# Mutating a nanobody against an archaeal Lrp/AsnC regulator

The starting design was a 112-residue nanobody that could not be placed reliably on its target, an Lrp/AsnC family transcriptional regulator from a Euryarchaeota archaeon. Nothing was measured: all structures and effects on binding were computed.

Target sequence, possibly a single domain: MEKVYVLIKVEPGTLEGVLKGIERIKGVAEVSAVTGPYDLIAKVEGDYITDALGVVVRDLRAVKGIANTETLVAVKI

Starting design: EVQLVESGGGLVQAGGSLRLSCVASGITLERNIDAWYRQPPGNERDWVATIFRGLTYYADSVKGRFTVSRDNAKNTLYLQMNSLEPEDTATYYCWDYDYDIWGQGTLVTVSS

Modelled complex:
């Protein structure tokens, strides 16, 4: 199971709607509202890295109300 | 203009090797997530390998035989393919995740 974390900034007034839209996406294991320069963090999983990235490109980025995203690939040390 | 251009495909005997190149223009690949995919004749496009800042990931079918790499000075993504098998016959595409763009593809034919 491969995973990526997505930091998400939302348009004003859209936080709850974006959060609910993201948590319904197949492959999104969790989404939380966070402090700092971004509004949400999502954990996206797939069998291969390409599956997780595909969910982001096709499904997550399509959610209305998202202003910006930043994808973080987990590094194993 | 943002563009990815693959090259290096051709006809090769089973057991042989090829190196594919993907030259990017209009974007800088250094910090991006980049990948190789392949589309066998009459089939869907399959994932092959992904590279992100020196980290590499491979499909099980190519692990140990293929190596993805990137030359940041040349803004070029590479796929070194060793121990080629007829099942590796496909059109190979490079993909940039950050911009969601694809190259035109380069054909690799592996004969037995």
């Amino acid at each position: 199971m491969e995973k990526v974390y997505v930091l998400i900034k939302v348009e004003p007034g859209t936080l709850e709607g974006v959060l609910k839209g993201i948590e319904r996406i197949k492959g999104v294991a969790e989404v939380s509202a966070v402090t700092g320069p971004y509004d949400l963090i999502a954990k996206v999983e797939g069998d291969y890295i390409t599956d997780a990235l595909g969910v982001v490109v096709r499904d997550l980025r399509a959610v209305k109300g998202i202003a910006n995203t930043e994808t973080l690939v987990a590094v194993k040390i | 203009e943002v563009q990815l251009v693959e090259s290096g495909g051709g006809l090769v005997q089973a057991g042989g090797s090829l190196r594919l190149s993907c030259v990017a223009s209009g974007i800088t690949l250094e910090r991006n997530i980049d990948a190789w995919y392949r589309q066998p004749p009459g089939n869907e496009r399959d994932w092959v390998a992904t590279i992100f800042r020196g980290l590499t990931y491979y499909a099980d079918s190519v692990k140990g035989r293929f190596t993805v790499s990137r030359d940041n000075a040349k803004n070029t993504l590479y796929l070194q393919m060793n121990s080629l098998e007829p099942e590796d016959t496909a059109t190979y595409y490079c993909w940039d995740y950050d911009y969601d763009i694809w190259g035109q593809g380069t054909l690799v034919t592996v004969s037995s």

Residues are numbered sequentially along each chain, without an antibody scheme.

Candidate 1. Predicted binding dropped with Y97M, in the binder's CDR3 loop. The mutation exchanged an aromatic ring and its hydroxyl for a flexible thioether chain. Neither design had a dependable pose, so contacts could not explain the drop, and the starting design remained the running best.

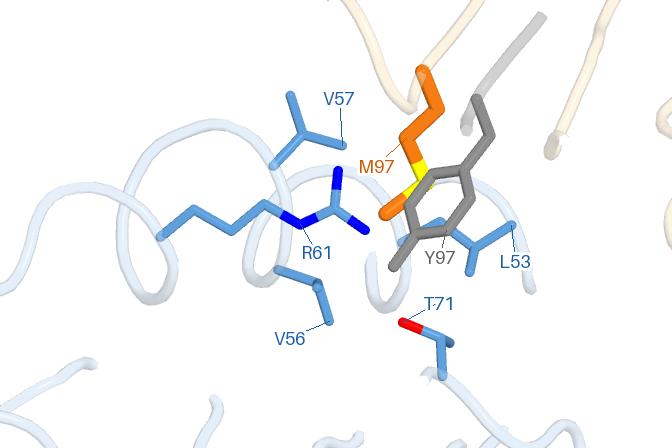
Y97M, with the old side chain gray, the new one orange, and target Leu53, Val56, Val57, Arg61 and Thr71 blue. Throughout, dashed lines are the polar contacts of just the one model drawn; the text follows the consensus of the predictions, so the two can differ.

Candidate 2. Compared with the running best, the binder carrying L55Y and D98K showed a gain in predicted affinity. A defined pose emerged, with Tyr55 in CDR2 resting against target Val75 and Lys98 in CDR3 just grazing target Arg61. The ring may have covered the valine well, and removing a negative charge may also have mattered, but their effects could not be separated. Both were carried forward.

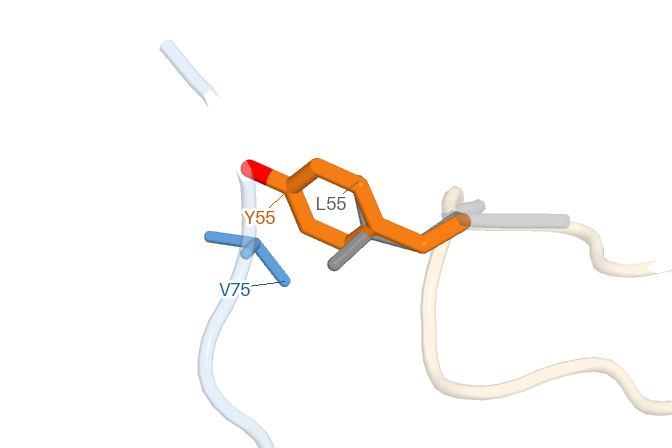
L55Y beside target Val75.

Candidate 3. Y97R was expected to come out far behind the running best. Binder Tyr97 had nestled among target Leu53, Val56, Val57, Arg61 and Thr71, with a hydrogen bond to Thr71 and a backbone hydrogen bond to Arg61. Arginine left no reliable pose, plausibly because it brought positive charge into a largely nonpolar patch beside another arginine.

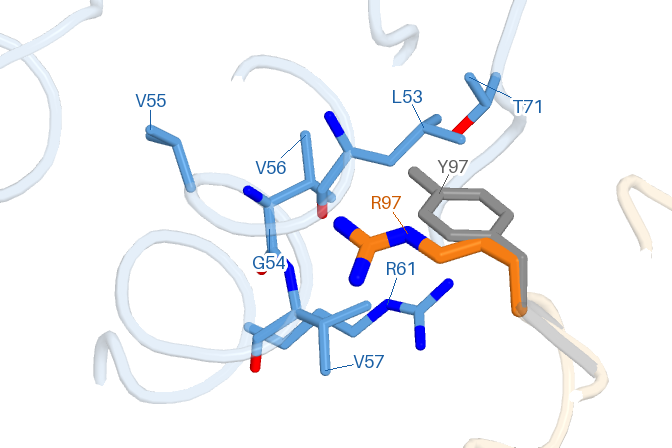
Y97R laid onto the earlier pose, with target residues including Leu53, Val57, Arg61 and Thr71.

Candidate 4. Modelled binding fell sharply with Y57W and Y97K. Binder Tyr57, in CDR2, had leaned on target Ile49, while Tyr97 had filled the patch beside target Arg61. The candidate could not be placed with confidence. Lysine probably shared arginine's difficulty, although the bulkier tryptophan could have contributed.

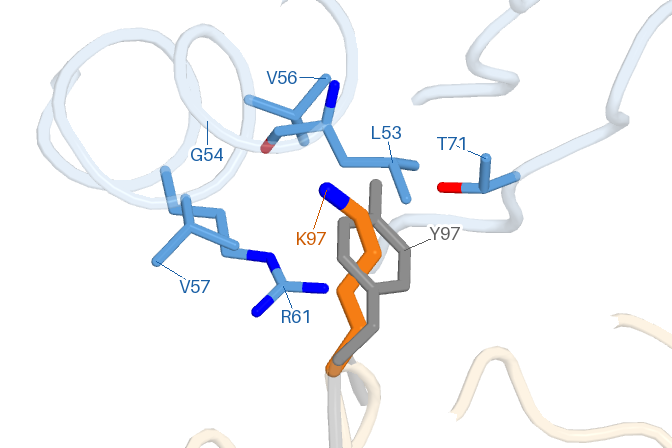
Y97K laid onto the earlier pose, with target residues including Leu53, Val56, Arg61 and Thr71.

Candidate 5. Against the running best, the binder with F52L and K98D showed a large loss of predicted affinity. Its CDR2 Phe52 had contacted target Val73, and its Lys98 had brushed target Arg61. Removing the ring and restoring the original aspartate left the pose uncertain, and neither change could be blamed alone.

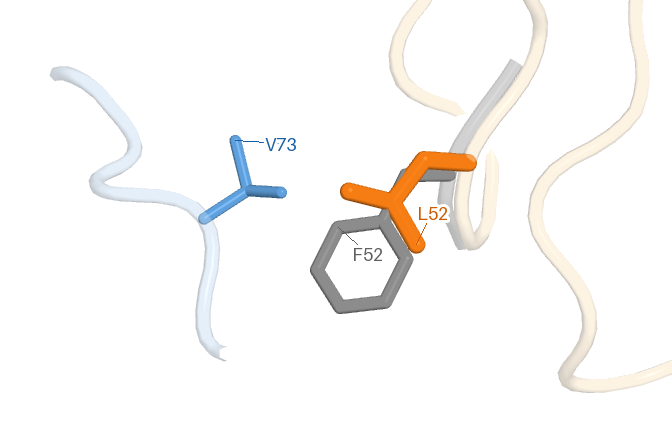
F52L beside target Val73.

Candidate 6. The prediction put T50V with D100R far behind the running best. Binder Thr50 in CDR2 had touched target Ile49, and binder Asp100 in CDR3 had touched target Val57. No dependable pose remained. Valine kept threonine's shape but lost its hydroxyl, while arginine added length and reversed a charge; either might have been disruptive.

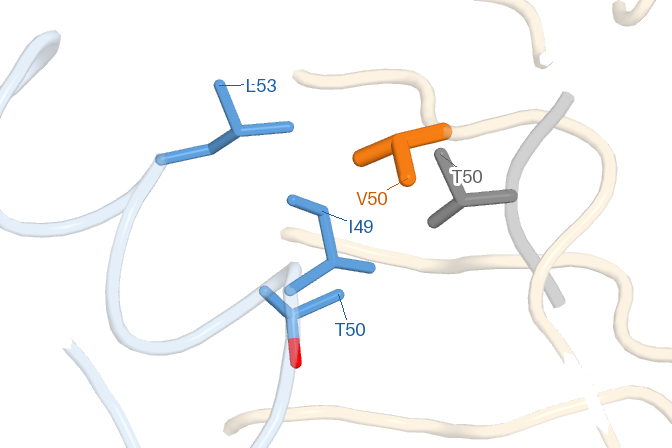
The binder's T50V with target Ile49, Thr50 and Leu53.

Candidate 7. Computed binding rose with F52V alone. Binder Val52 sat against target Val73, just as phenylalanine had. The unchanged partner did not explain the gain, though a compact, branched side chain may have fitted this nonpolar spot more easily. The mutation was kept.

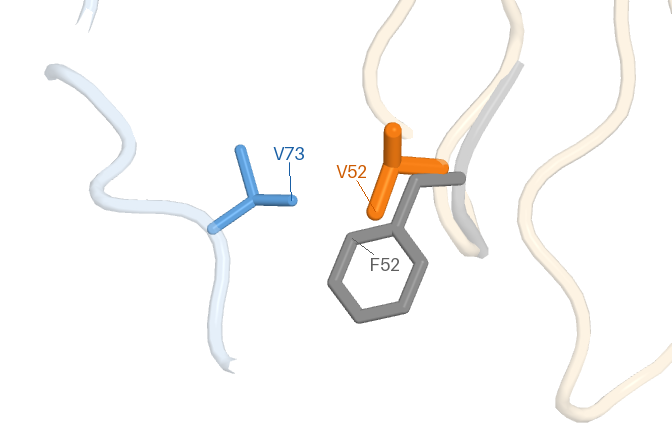
F52V beside target Val73.

Candidate 8. Relative to the running best, the binder carrying I33V and Y97K showed a large loss of modelled affinity. Its Ile33, in CDR1, had lain against target Leu53, and valine shortened that side chain by one carbon. The pose again became uncertain. Burying lysine near target Arg61 seemed the likelier cause, but Y97K had not been tried alone.

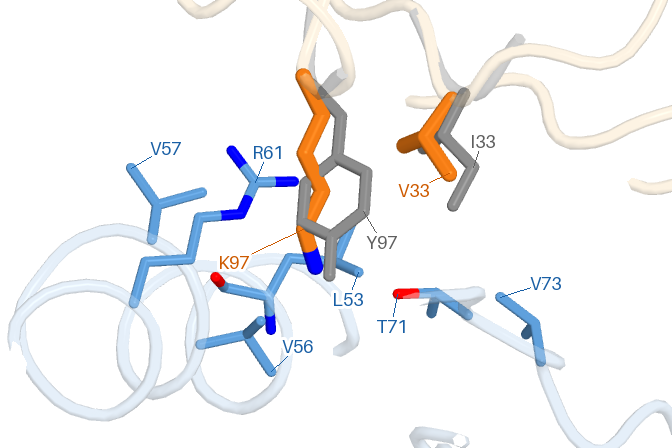
I33V and Y97K laid onto the earlier pose, with target residues including Leu53, Arg61, Thr71 and Val73.

Candidate 9. Y97D was predicted to finish far behind the running best. Binder Asp97 kept the backbone hydrogen bond to target Arg61 and formed a salt bridge with it, but gave up tyrosine's packing and its bond to target Thr71. Binder Lys98 also lost a backbone hydrogen bond to Arg61, and Asp100 left target Val57, although Ile33 reached target Thr71 and Val73. A complementary charge apparently could not make up for an emptied nonpolar patch.

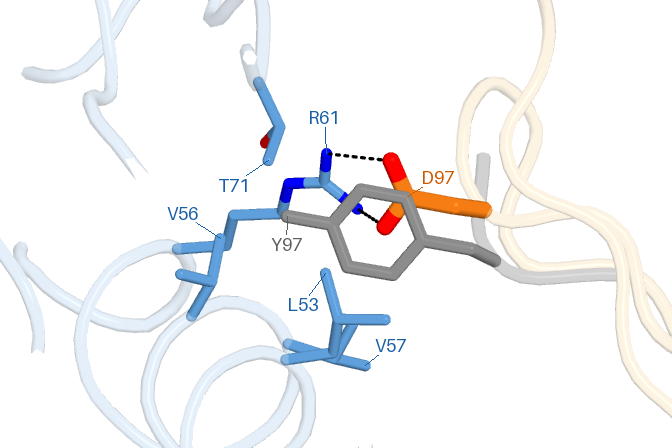
Y97D with target Leu53, Val56, Val57, Arg61 and Thr71.

Candidate 10. Predicted binding dropped steeply with Y57L and Y97F. In the running best, Tyr57 touched target Glu2 and Ile49. Leucine removed that ring, while phenylalanine removed the hydroxyl with which binder Tyr97 could bond to target Thr71. No clear pose remained, and either loss could have been responsible.

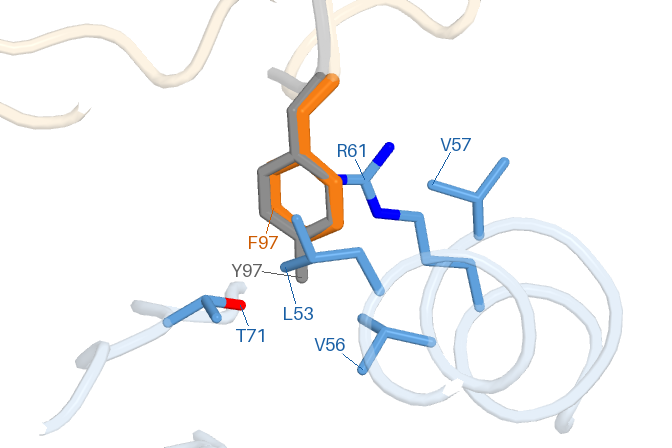
Y97F with target Leu53, Val56, Val57, Arg61 and Thr71.

Candidate 11. Compared with the running best, the binder with Y55W and W95I lost predicted affinity. Its Trp55 stayed on target Val75 and added a hydrogen bond to the backbone of target Lys76. In CDR3, however, Ile95 lost tryptophan's contact with target Val57, and Tyr97 lost its packing against target Val56 and Arg61 and its bond to Thr71. Binder Ile33 gained target Thr71 and Val73, but a loosened CDR3 may have outweighed the additions.

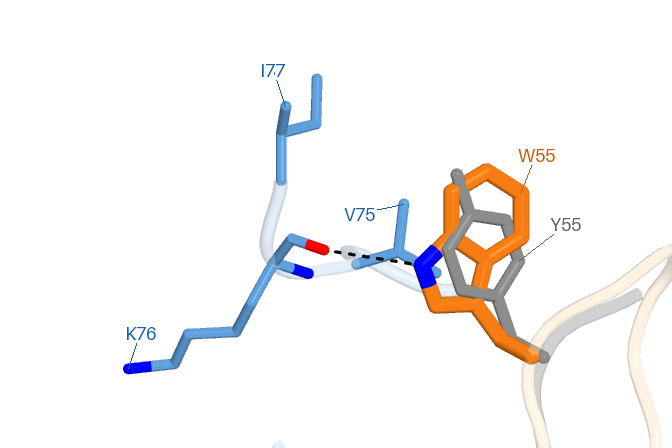
Y55W with target Val75, Lys76 and Ile77.

Candidate 12. D34M, in CDR1, was expected to come out ahead of the running best. Neither aspartate nor methionine touched the target consistently, so contacts did not explain the gain. An uncharged side chain might have supported the binder's own loops better. Met34 was carried forward.

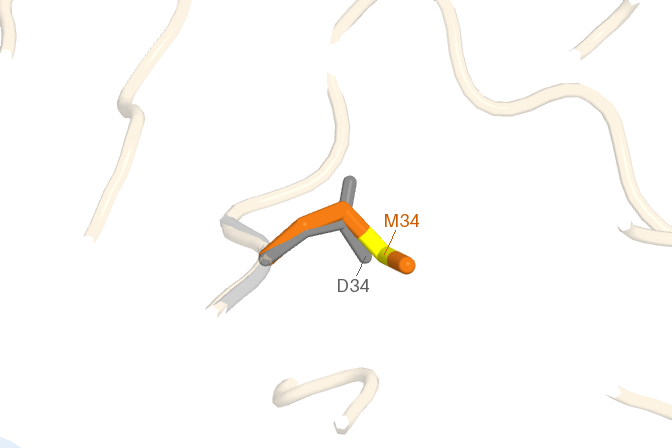
D34M, with no target residue close enough to draw.

Candidate 13. Modelled binding fell with Y55M and Y57W, both in CDR2. Met55 retained tyrosine's contact with target Val75. Where binder Tyr57 had touched target Glu2 and Ile49, Trp57 hydrogen-bonded to Glu2 and spread across target Ile49, Val73 and Val75. These extra contacts did not explain the loss; perhaps methionine covered the valine less well, or tryptophan crowded the loop.

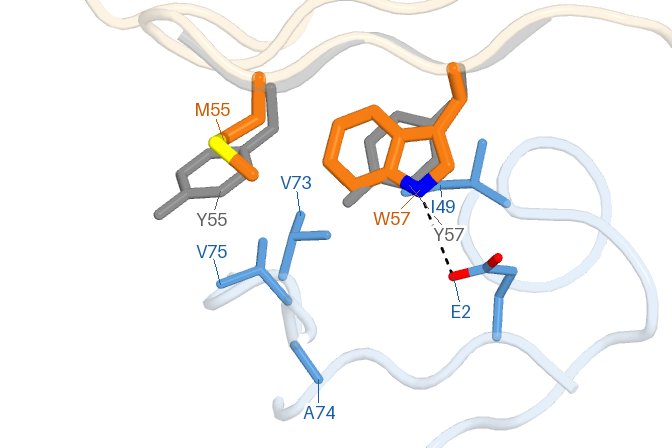
Y55M and Y57W with target Glu2, Ile49, Val73, Ala74 and Val75.

Candidate 14. Tried again on the newer running best, Y97R showed another large loss of computed affinity. Tyrosine's packing and its hydrogen bonds to target Arg61 and Thr71 gave way to an unresolved pose. The repeat supported the inference that a long, positive side chain suited this site poorly.

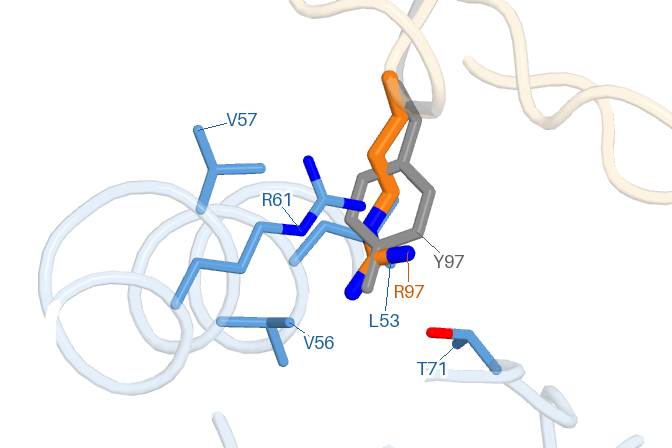
Y97R laid onto the earlier pose, with target Leu53, Val56, Val57, Arg61 and Thr71.

Candidate 15. The prediction placed Y97H with Y99N ahead of the running best. Binder His97 still lay against target Leu53, Val56 and Thr71 and kept both hydrogen bonds. It gave up packing against target Val57 and Arg61 but added another hydrogen bond to Arg61, while binder Ile33 gained target Val73. Position 99, also in CDR3, made no lasting contact before or after. A smaller polar ring plausibly suited the site, though Asn99 could have helped indirectly. Both were kept.

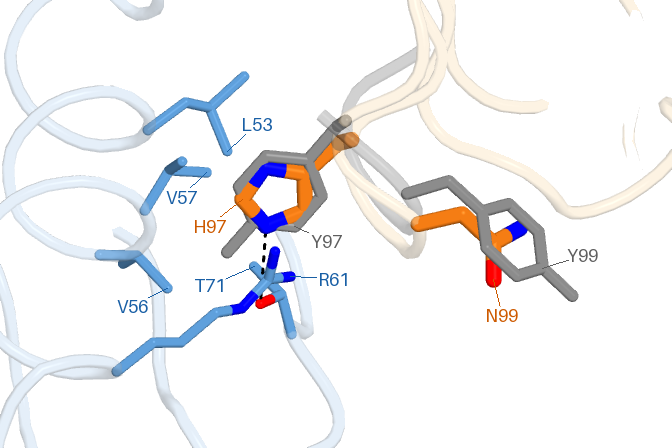
Y97H and Y99N with target Leu53, Val56, Val57, Arg61 and Thr71.

Candidate 16. Predicted binding dropped with H97N. Binder Asn97 preserved both hydrogen bonds to target Arg61, but lost histidine's bond to target Thr71 and its packing against Leu53, Val56 and Thr71. The amide apparently reproduced some of the ring's polar chemistry without filling its space.

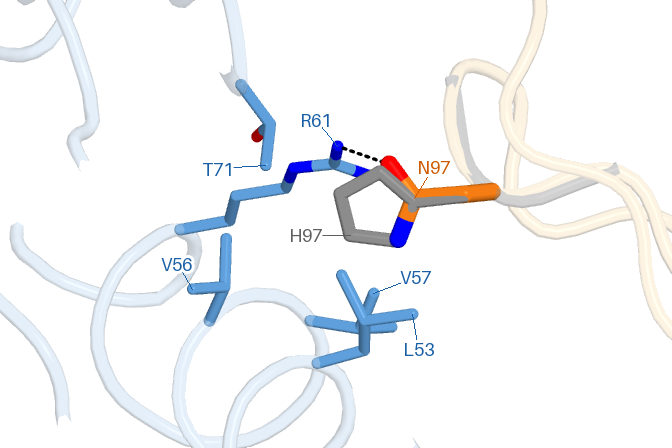
H97N with target Leu53, Val56, Val57, Arg61 and Thr71.

The best design overall was candidate 15, carrying D34M, F52V, L55Y, Y97H, D98K and Y99N. It was predicted to bind far better than the start, with a confidently modelled interface.

Final design: EVQLVESGGGLVQAGGSLRLSCVASGITLERNIMAWYRQPPGNERDWVATIVRGYTYYADSVKGRFTVSRDNAKNTLYLQMNSLEPEDTATYYCWDHKNDIWGQGTLVTVSS

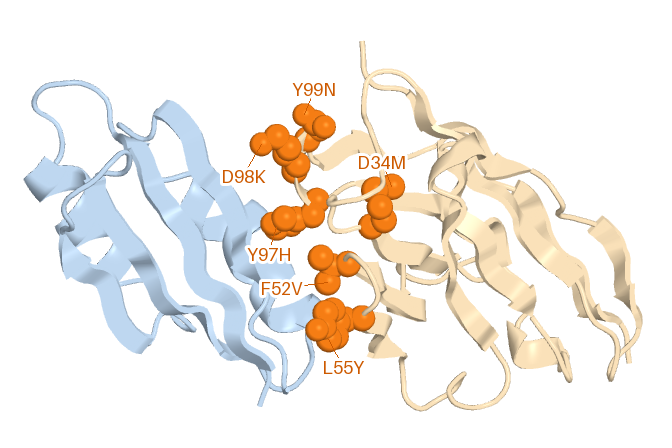
The final complex, with the target pale blue, the binder pale orange and side chains that differ from the start as orange spheres.

The predictions favored a ring capable of hydrogen bonding at binder position 97, histidine or tyrosine, covering target Leu53 and Val56 while engaging Arg61 and Thr71. Around it, binder Trp95 covered target Leu53 and Val57, Asp100 touched Val57, and Ile33 met target Leu53, Thr71 and Val73. Binder Lys98 added a salt bridge to target Glu70 and a backbone hydrogen bond to Arg61.

In CDR2, the predictions favored a compact valine at 52 against target Val73, with tyrosines at 55 against target Val75 and at 57 against target Glu2 and Ile49. Binder Thr50 also met Ile49. The unmutated framework contributed too: Trp47 lay across target Tyr48, Ile49 and Thr50, while Tyr37 and Asp60 hydrogen-bonded to target Thr50 and Tyr48, respectively. Away from direct contact, methionine was preferred to aspartate at binder position 34.

The predictions argued most clearly against charged or ringless side chains at binder position 97. Shrinking Trp95, replacing either of those CDR2 tyrosines and reversing the charge at 98 or 100 also looked unfavorable, though only in paired mutations. An added salt bridge or hydrogen bond did not improve predicted binding when much of the CDR3 packing was lost with it.